Side-chain swaps in an antibody Fv against an IS66 family transposase

The target is an IS66 family transposase from Alphaproteobacteria, possibly just one domain: MAETNINMIDALRGQQDQLRRLMAQKMLIAAAPKATLSEMEAQIGELKRLLAQLEKDIQDQLKRGQ

The starting Fv, numbered sequentially along each chain: VH: QVQLQESGPGLVKPSETLSLTCTVSGGSIGSENSLQGWIRQPPGKGLEWIGSIFPFDVTFYNPSLKSRVTISVDTSKNQFSLKMNSMTAADTAVYYCARQEEEDDDDDDDDDYILNVYWGQGTLVTVSS VL: QSALTQPPSVSGAPGQRVAISCTGSSADSGGSFVVHWYQQLPRTAPKLLIYGNNKRPSGVPDRFSGSQSGTSASLVITGLQPEDEADYFCQSADISLDAIVFGTGTKVTVL

The two are predicted to dock like this:
Amino acid sequence: MAETNINMIDALRGQQDQLRRLMAQKMLIAAAPKATLSEMEAQIGELKRLLAQLEKDIQDQLKRGQ
Amino acid sequence: QVQLQESGPGLVKPSETLSLTCTVSGGSIGSENSLQGWIRQPPGKGLEWIGSIFPFDVTFYNPSLKSRVTISVDTSKNQFSLKMNSMTAADTAVYYCARQEEEDDDDDDDDDYILNVYWGQGTLVTVSS
Amino acid sequence: QSALTQPPSVSGAPGQRVAISCTGSSADSGGSFVVHWYQQLPRTAPKLLIYGNNKRPSGVPDRFSGSQSGTSASLVITGLQPEDEADYFCQSADISLDAIVFGTGTKVTVL
């Protein structure tokens, strides 16, 4: 239980870092044509979706421990 | 209107640490459409990017300077800073802070972004004993 | 980390056309070569002149234009004016290094 929560929190932090870095890389090539950015934007969207699910899973686990 | 102003010492001794601050007015450094950076220019020479700080405190640095540079923000003062260790005579330059904003054009067919870049006036930093 | 290559200087008489090249390495080629241009008047900070290869910020005259093909970009000034005498820098990004890269700079002289 506690070890599982720690692993999920570490996974959350890893996904947040990956998302933030990818968003910065997109900003680095400033004013790029939108077609050039489409794969990066898809990756950003998928990371945001995975983050939201992982946050929900952590919150659900914490409720069970109470 | 966005304005940037560098502040800090104009003279640094060899081996010491440079510390500069940039104060931003007319725009939040915490906005997700902006990044802040430092660029330097040795007298009579070209521009060299030092590093930039992005939303959520992501930083990228010039690989040749990375080992001795730190860029940080103070959102409560709307300021960002440069710290550069182990200064030598080769680091003598005009140091600029800059802000870059990227806006989507509101009324259009999504083919363009608008880019704004704002520079401070620059501050000469001399490394001398 | 390699600078983008620009000619050191170009010159022209008032009213003439000058062009400034900006060349990246072949490792930086392809769809991510997006170039911005800065004008630096004597003893002043640089000013954004062209962004996204070919777009002009508000207030930049239409005699300034930019283009890009492959790993090369070009800034063209038509109808050269005395006030165009300045240094011009291109700038791009190298995503593989998470870095911004400036060109070597070009001094434009108006004869």

All structures and effects on binding here are computed estimates, untested at the bench.

The first mutant paired heavy-chain Val58→Trp with light-chain Ala93→Leu. The valine had rested on target Arg20 and Ala24, the alanine on Leu28. The prediction was far less avid binding. Trp58 added target Arg21 and Leu93 added Ile29, but heavy-chain Phe54, Pro55 and Phe56 each lost a contact, so the extra bulk probably crowded the interface. The starting design remained the current lead.

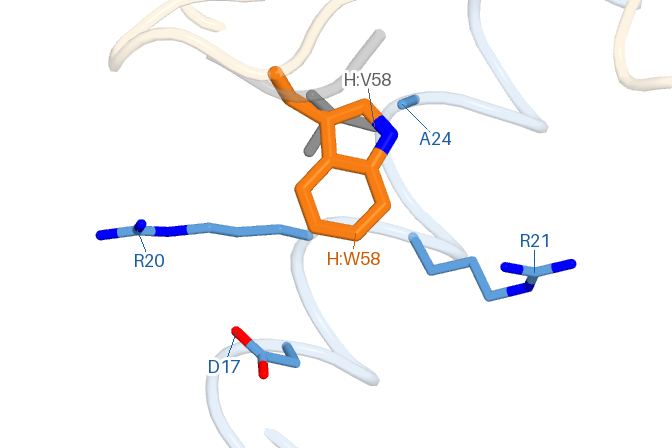
Heavy-chain Val58→Trp near target Arg20, Arg21 and Ala24, with the old side chain gray, the new one orange and the target's residues blue. Only one of the repeated predictions is pictured each time, with dashes for its possible hydrogen bonds; the text counts only contacts that most of the models share.

Next came heavy-chain Phe60→Val and Leu115→Val. Phe60 had covered target Arg21, Ala24, Gln25 and Leu28, while Leu115 met Ala30. In short, the forecast was much worse. No reliable complex emerged, perhaps because the shorter side chains could not reach their partners.

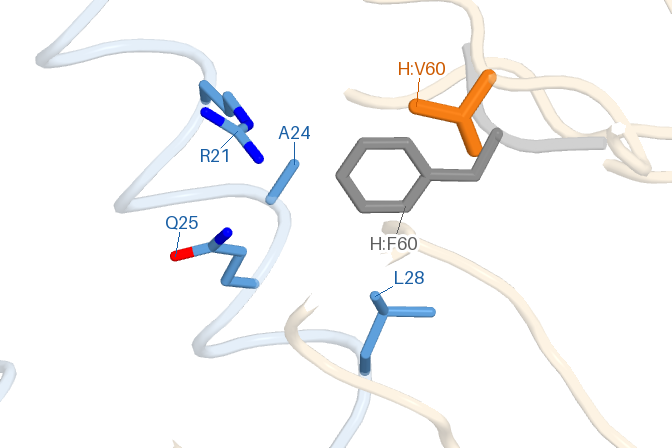
Heavy-chain Phe60→Val with target Arg21, Ala24, Gln25 and Leu28.

Another mutant combined heavy-chain Ser34→Trp and Glu102→Trp with light-chain Gly31→His. Ser34 and Gly31 had only grazed target Met27 and Thr36, respectively; Glu102 lay against Ala30 and hydrogen-bonded to the Ala31 backbone. Relative to the current lead, this was a poorer predicted binder. Trp102 reached Met27 but gave up that bond, and heavy-chain Leu115 lost Ala30. The other new rings touched little, so the bulk apparently bought little.

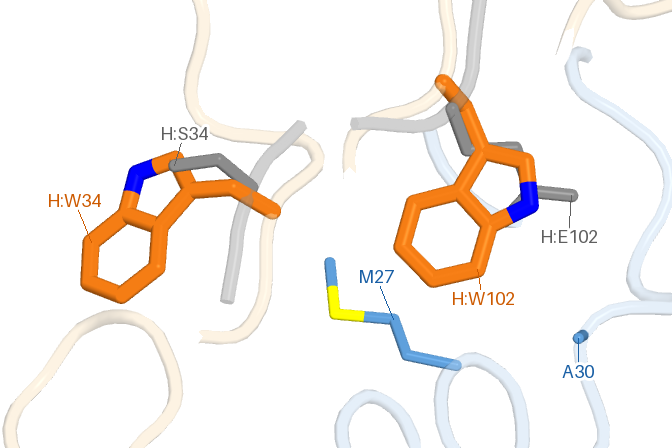
Heavy-chain Glu102→Trp and Ser34→Trp with target Met27 and Ala30, the old binder overlaid on the new pose.

Heavy-chain Glu32→Gln was tried with light-chain Asp98→Lys. Glu32 had skimmed target Met27, while Asp98 made a salt bridge to Arg21 and a hydrogen bond to Gln25. The pair left a weaker modeled binder. Gln32 changed little, but Lys98 lost both polar interactions and merely leaned on Gln25. A positive charge beside Arg21 was plausibly unwelcome.

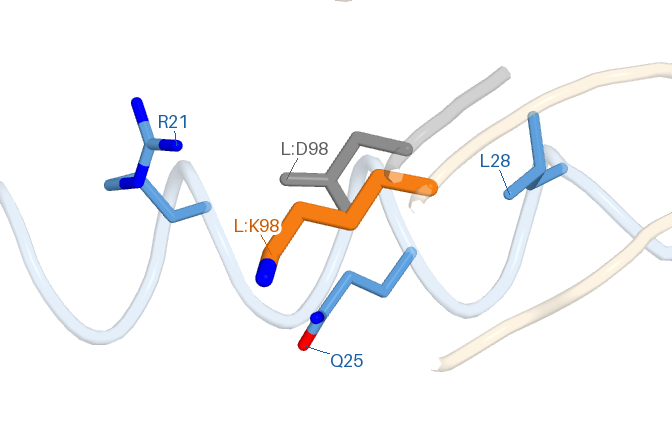
Light-chain Asp98→Lys with target Arg21, Gln25 and Leu28.

Then came heavy-chain Phe54→Leu and Val58→Met with light-chain Ile100→Thr. Phe54 had spanned target Ala24, Met27 and Leu28, Val58 met Arg20 and Ala24, and Ile100 met Leu28. The predicted association deteriorated sharply. Leu54 kept only Ala24, Met58 only Arg20, and Thr100 hardly reached Leu28, suggesting too little cover for the helix's hydrophobic face.

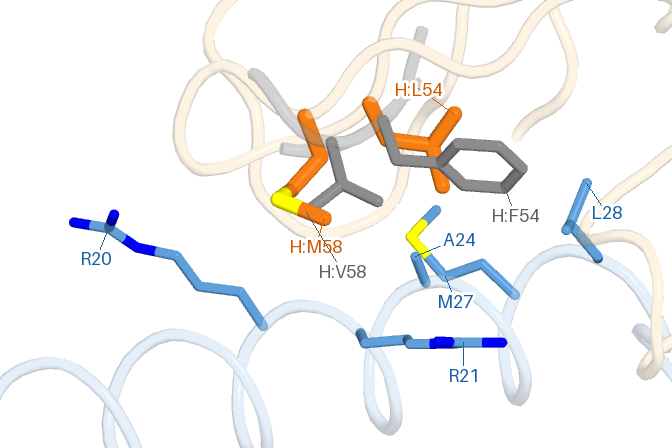
Heavy-chain Phe54→Leu and Val58→Met with target Arg20, Ala24, Met27 and Leu28.

Heavy-chain Leu35→Glu, at a contact with target Met27, went in with light-chain Ala99→Tyr, on the fringe of Leu28. This mutant was expected to bind about as well as before. Both new residues only brushed those partners, while heavy-chain Tyr113 gained a hydrogen bond to target Lys26, possibly offsetting the lost packing. Neither swap was kept.

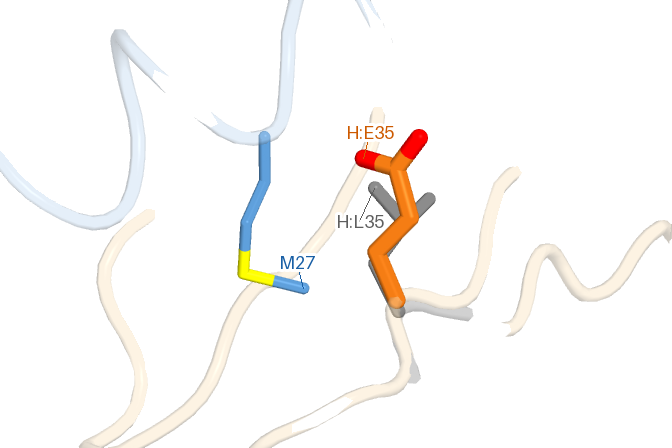
Heavy-chain Leu35→Glu with target Met27.

Heavy-chain Phe54→Leu returned with light-chain Ile95→Trp. The ring had covered target Ala24, Met27 and Leu28, and the isoleucine Gln25, Leu28 and Ile29. Modeling suggested much less avid binding. There was no dependable pose to inspect, though reshaping two of Leu28's partners at once may have spoiled the fit.

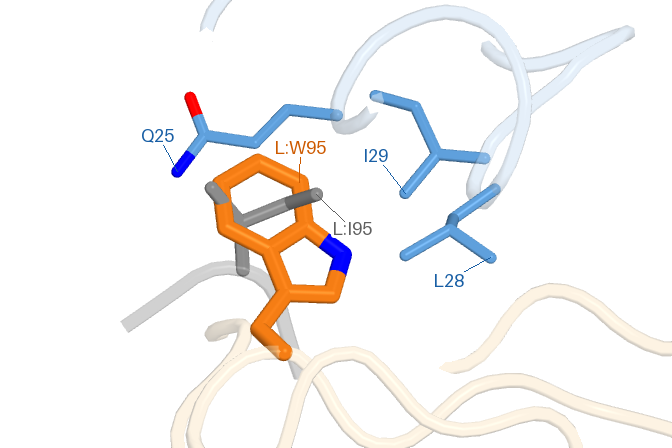
Light-chain Ile95→Trp with target Gln25, Leu28 and Ile29.

Heavy-chain Ser34→Leu, at the edge of target Met27, accompanied heavy-chain Phe60→Leu, which lay along the helix from Arg21 to Leu28. I'd sum up the prediction as far worse. The complex could not be placed with confidence. Leucine may be a poor substitute for a broad, flat ring, although the swap at 34 could have contributed.

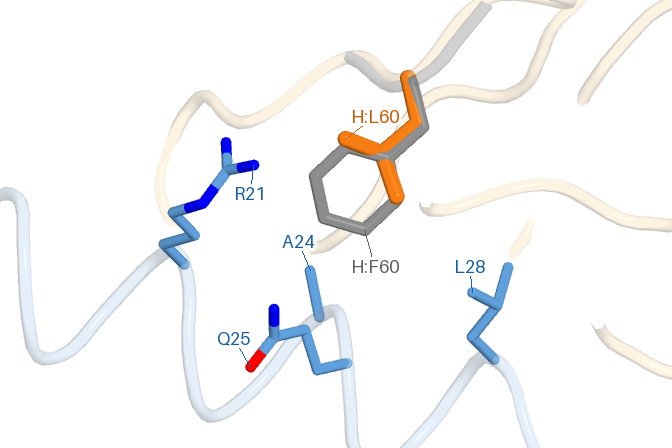
Heavy-chain Phe60→Leu with target Arg21, Ala24, Gln25 and Leu28, the mutant overlaid on the earlier pose.

In the heavy-chain CDR3 loop, Asp110→Glu, Asp112→Trp and Tyr113→Leu went in together. Asp110 and Tyr113 had flanked target Lys34; Asp112 had no lasting partner. Against the current lead, the computed result was a poorer binder. Leu113 stayed on Lys34, but Glu110 let go and Trp112 scarcely met Ala31. Losing an acidic contact with the lysine may have mattered.

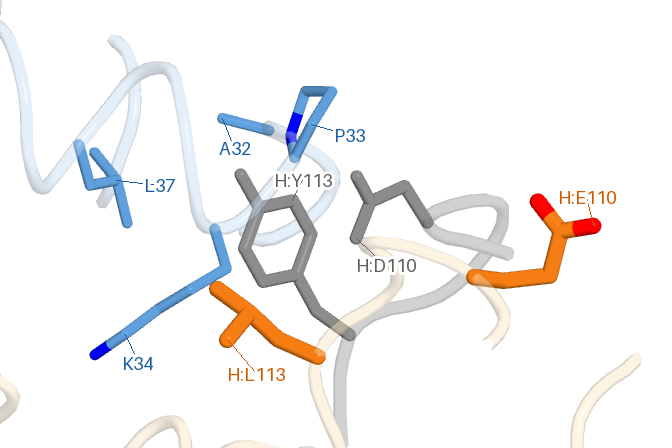
Heavy-chain Tyr113→Leu and Asp110→Glu with target Ala32, Pro33, Lys34 and Leu37, the old binder overlaid on the new pose.

Heavy-chain Phe54→Ile and Phe60→Met were joined by light-chain Gly31→Arg. The rings had shared target Ala24 and Leu28, while the glycine just brushed Thr36. These swaps left a much weaker predicted binder. Ile54 traded Leu28 for Met23, Met60 lost Arg21 and Gln25, and Arg31 stayed peripheral. Heavy-chain Pro55, Phe56 and Val58 also shed contacts, hinting that the rings helped seat the whole loop.

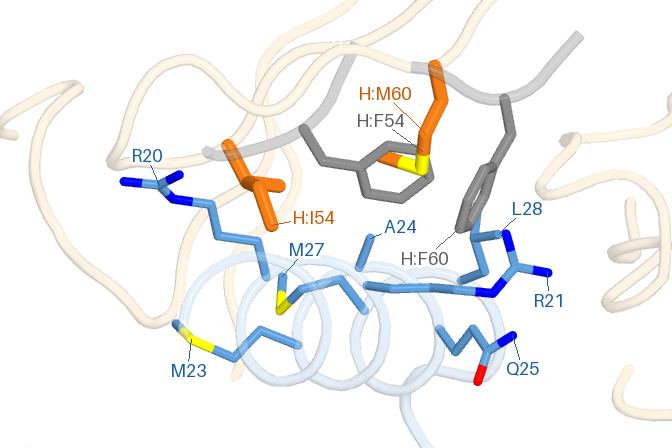
Heavy-chain Phe54→Ile and Phe60→Met with target Arg21, Met23, Ala24, Gln25, Met27 and Leu28.

The next mutant carried heavy-chain Asp112→Thr and Tyr113→Phe plus light-chain Gly52→Phe. Asp112 had been free, Tyr113 sat on target Lys34, and Gly52 grazed Ala31. The modeled association fell off badly. Thr112 found target Leu37, Phe113 found Glu41, and Phe52 took over Ala30 as heavy-chain Glu102 and Leu115 lost it. The new light-chain ring may have displaced them.

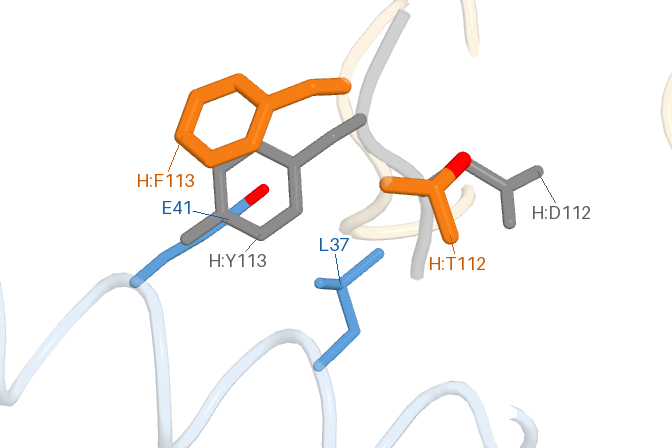
Heavy-chain Tyr113→Phe and Asp112→Thr with target Leu37 and Glu41, the old binder overlaid on the new pose.

Heavy-chain Tyr113→Asn was combined with light-chain Ala93→Ser and Asp98→Asn. The old residues had met target Lys34, Leu28, and Arg21 plus Gln25, respectively. This mutant was predicted to bind better and became the current lead, with all three swaps carried forward. Ser93 still touched Leu28 and added a hydrogen bond to its backbone, Asn98 kept the Gln25 bond without the salt bridge, and Asn113 only skimmed Ala31. The added bond might have helped, but no swap was tested alone.

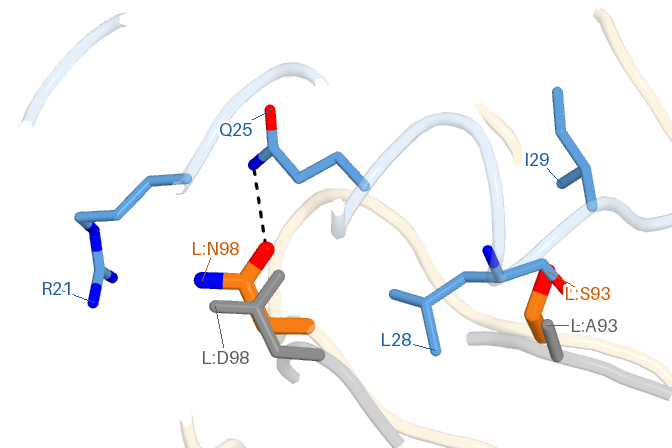
Light-chain Asp98→Asn and Ala93→Ser with target Arg21, Gln25, Leu28 and Ile29.

On that background came heavy-chain Ser34→Asp, bordering target Met27, and Phe60→Tyr, where the ring now met Ala24, Gln25 and Leu28. The model pointed to less avid binding. Asp34 stayed marginal, and Tyr60 hydrogen-bonded to the Arg21 backbone but lost Gln25. The new bond perhaps failed to repay the cost of taking a hydroxyl out of water.

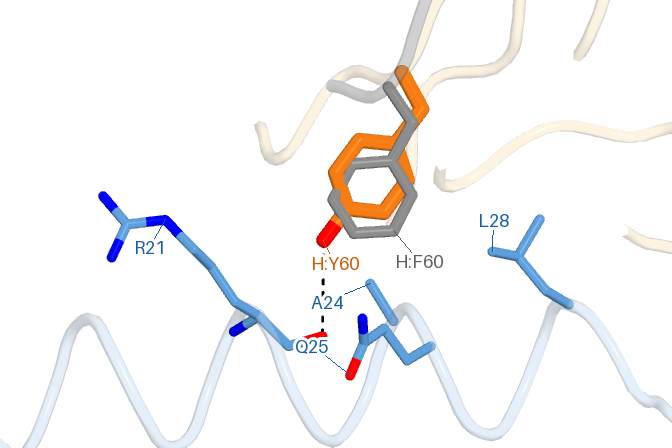
Heavy-chain Phe60→Tyr with target Arg21, Ala24, Gln25 and Leu28.

Heavy-chain Val58→Ala and Phe60→Ser were tested with light-chain Gly52→Glu. The first two had together covered target Arg20, Arg21, Ala24, Gln25 and Leu28; the glycine hardly met Ala31. My summary of this prediction is much worse. No trustworthy pose formed, probably because so much hydrophobic surface was gone.

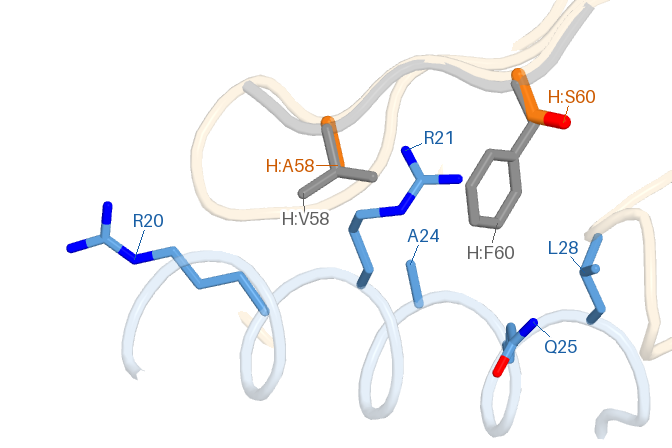
Heavy-chain Val58→Ala and Phe60→Ser with target Arg20, Arg21, Ala24, Gln25 and Leu28, the mutant overlaid on the earlier pose.

Heavy-chain Leu115→Arg and light-chain framework Tyr51→Trp replaced the partners of target Ala30 and Ala31, respectively. Compared with the current lead, they gave a poorer computed binder. The pose shifted, Arg115 only brushed Ala30, and Trp51 had no stable contact. These small alanines likely offered little to a long charged side chain or a larger ring.

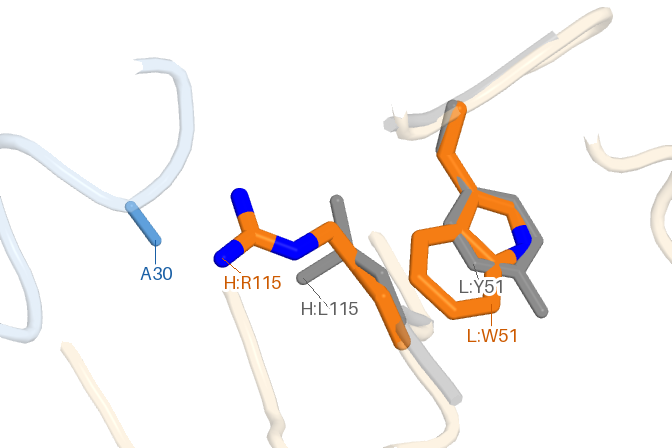
Heavy-chain Leu115→Arg and light-chain Tyr51→Trp with target Ala30, the old binder overlaid on the new pose.

Heavy-chain Pro55→Leu and Val58→Ile followed. The proline had rested on target Met27, the valine on Arg20, Arg21 and Ala24. The result was a weaker predicted binder. Ile58 kept those partners, but Leu55 left Met27, the pose moved, and heavy-chain Phe54, Phe56 and Phe60 each lost a contact. Proline's rigidity may have held the loop in shape.

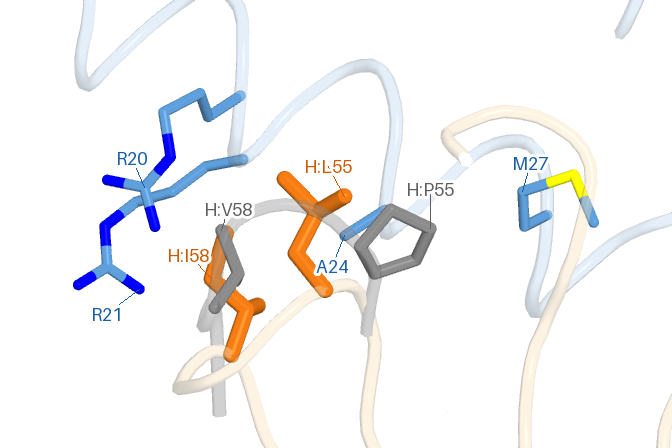
Heavy-chain Val58→Ile and Pro55→Leu with target Arg20, Arg21, Ala24 and Met27.

Heavy-chain Leu35→Tyr was paired with light-chain Ser93→Asp. The leucine had touched target Met27, and the serine sat against Leu28, bonded to its backbone. The predicted association improved, and both swaps were kept. Tyr35 stayed on Met27 and Asp93 on Leu28, though that hydrogen bond vanished, as did the one from heavy-chain Glu102 to target Ala31. Aromatic rings often pack well against methionine, but the contacts did not explain the gain.

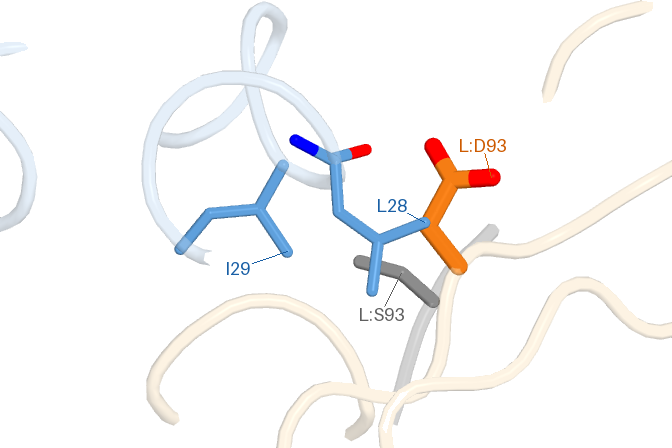
Light-chain Ser93→Asp with target Leu28 and Ile29.

That mutant was the best overall, predicted to bind better than the start, with a moderately confident interface. It carried heavy-chain Leu35→Tyr and Tyr113→Asn plus light-chain Ala93→Asp and Asp98→Asn: VH: QVQLQESGPGLVKPSETLSLTCTVSGGSIGSENSYQGWIRQPPGKGLEWIGSIFPFDVTFYNPSLKSRVTISVDTSKNQFSLKMNSMTAADTAVYYCARQEEEDDDDDDDDDNILNVYWGQGTLVTVSS VL: QSALTQPPSVSGAPGQRVAISCTGSSADSGGSFVVHWYQQLPRTAPKLLIYGNNKRPSGVPDRFSGSQSGTSASLVITGLQPEDEADYFCQSDDISLNAIVFGTGTKVTVL

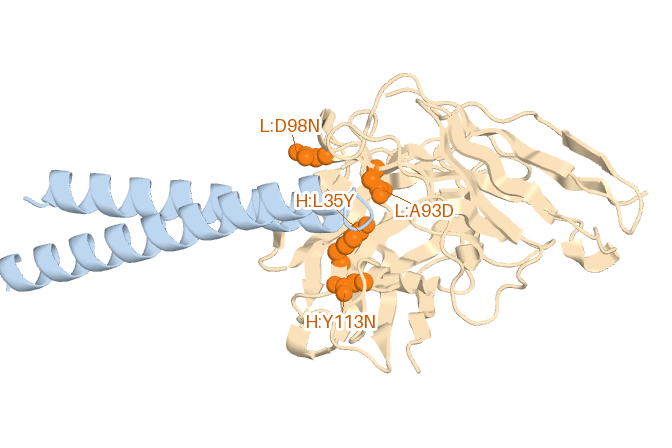
The final complex, target pale blue and binder pale orange, with side chains that differ from the start as orange spheres.

For this target, the predictions favor close hydrophobic cover of Ala24, Met27 and Leu28. Heavy-chain Phe54 and Phe60 appeared central, supported by Pro55, Phe56, a compact Val58 and Tyr35, with light-chain Ile95 and Ile100 covering Ile29 and Leu28. Around that patch, they favor a small polar residue at light-chain 93, a neutral hydrogen-bonding partner for target Gln25 at light-chain 98, heavy-chain Glu102 and Leu115 on target Ala30, and heavy-chain Asp110 pairing with target Lys34. They argue against replacing either central phenylalanine, putting lysine beside target Arg21, or adding tryptophans to gain contact. Since every mutant combined swaps, these preferences are inferences about individual positions.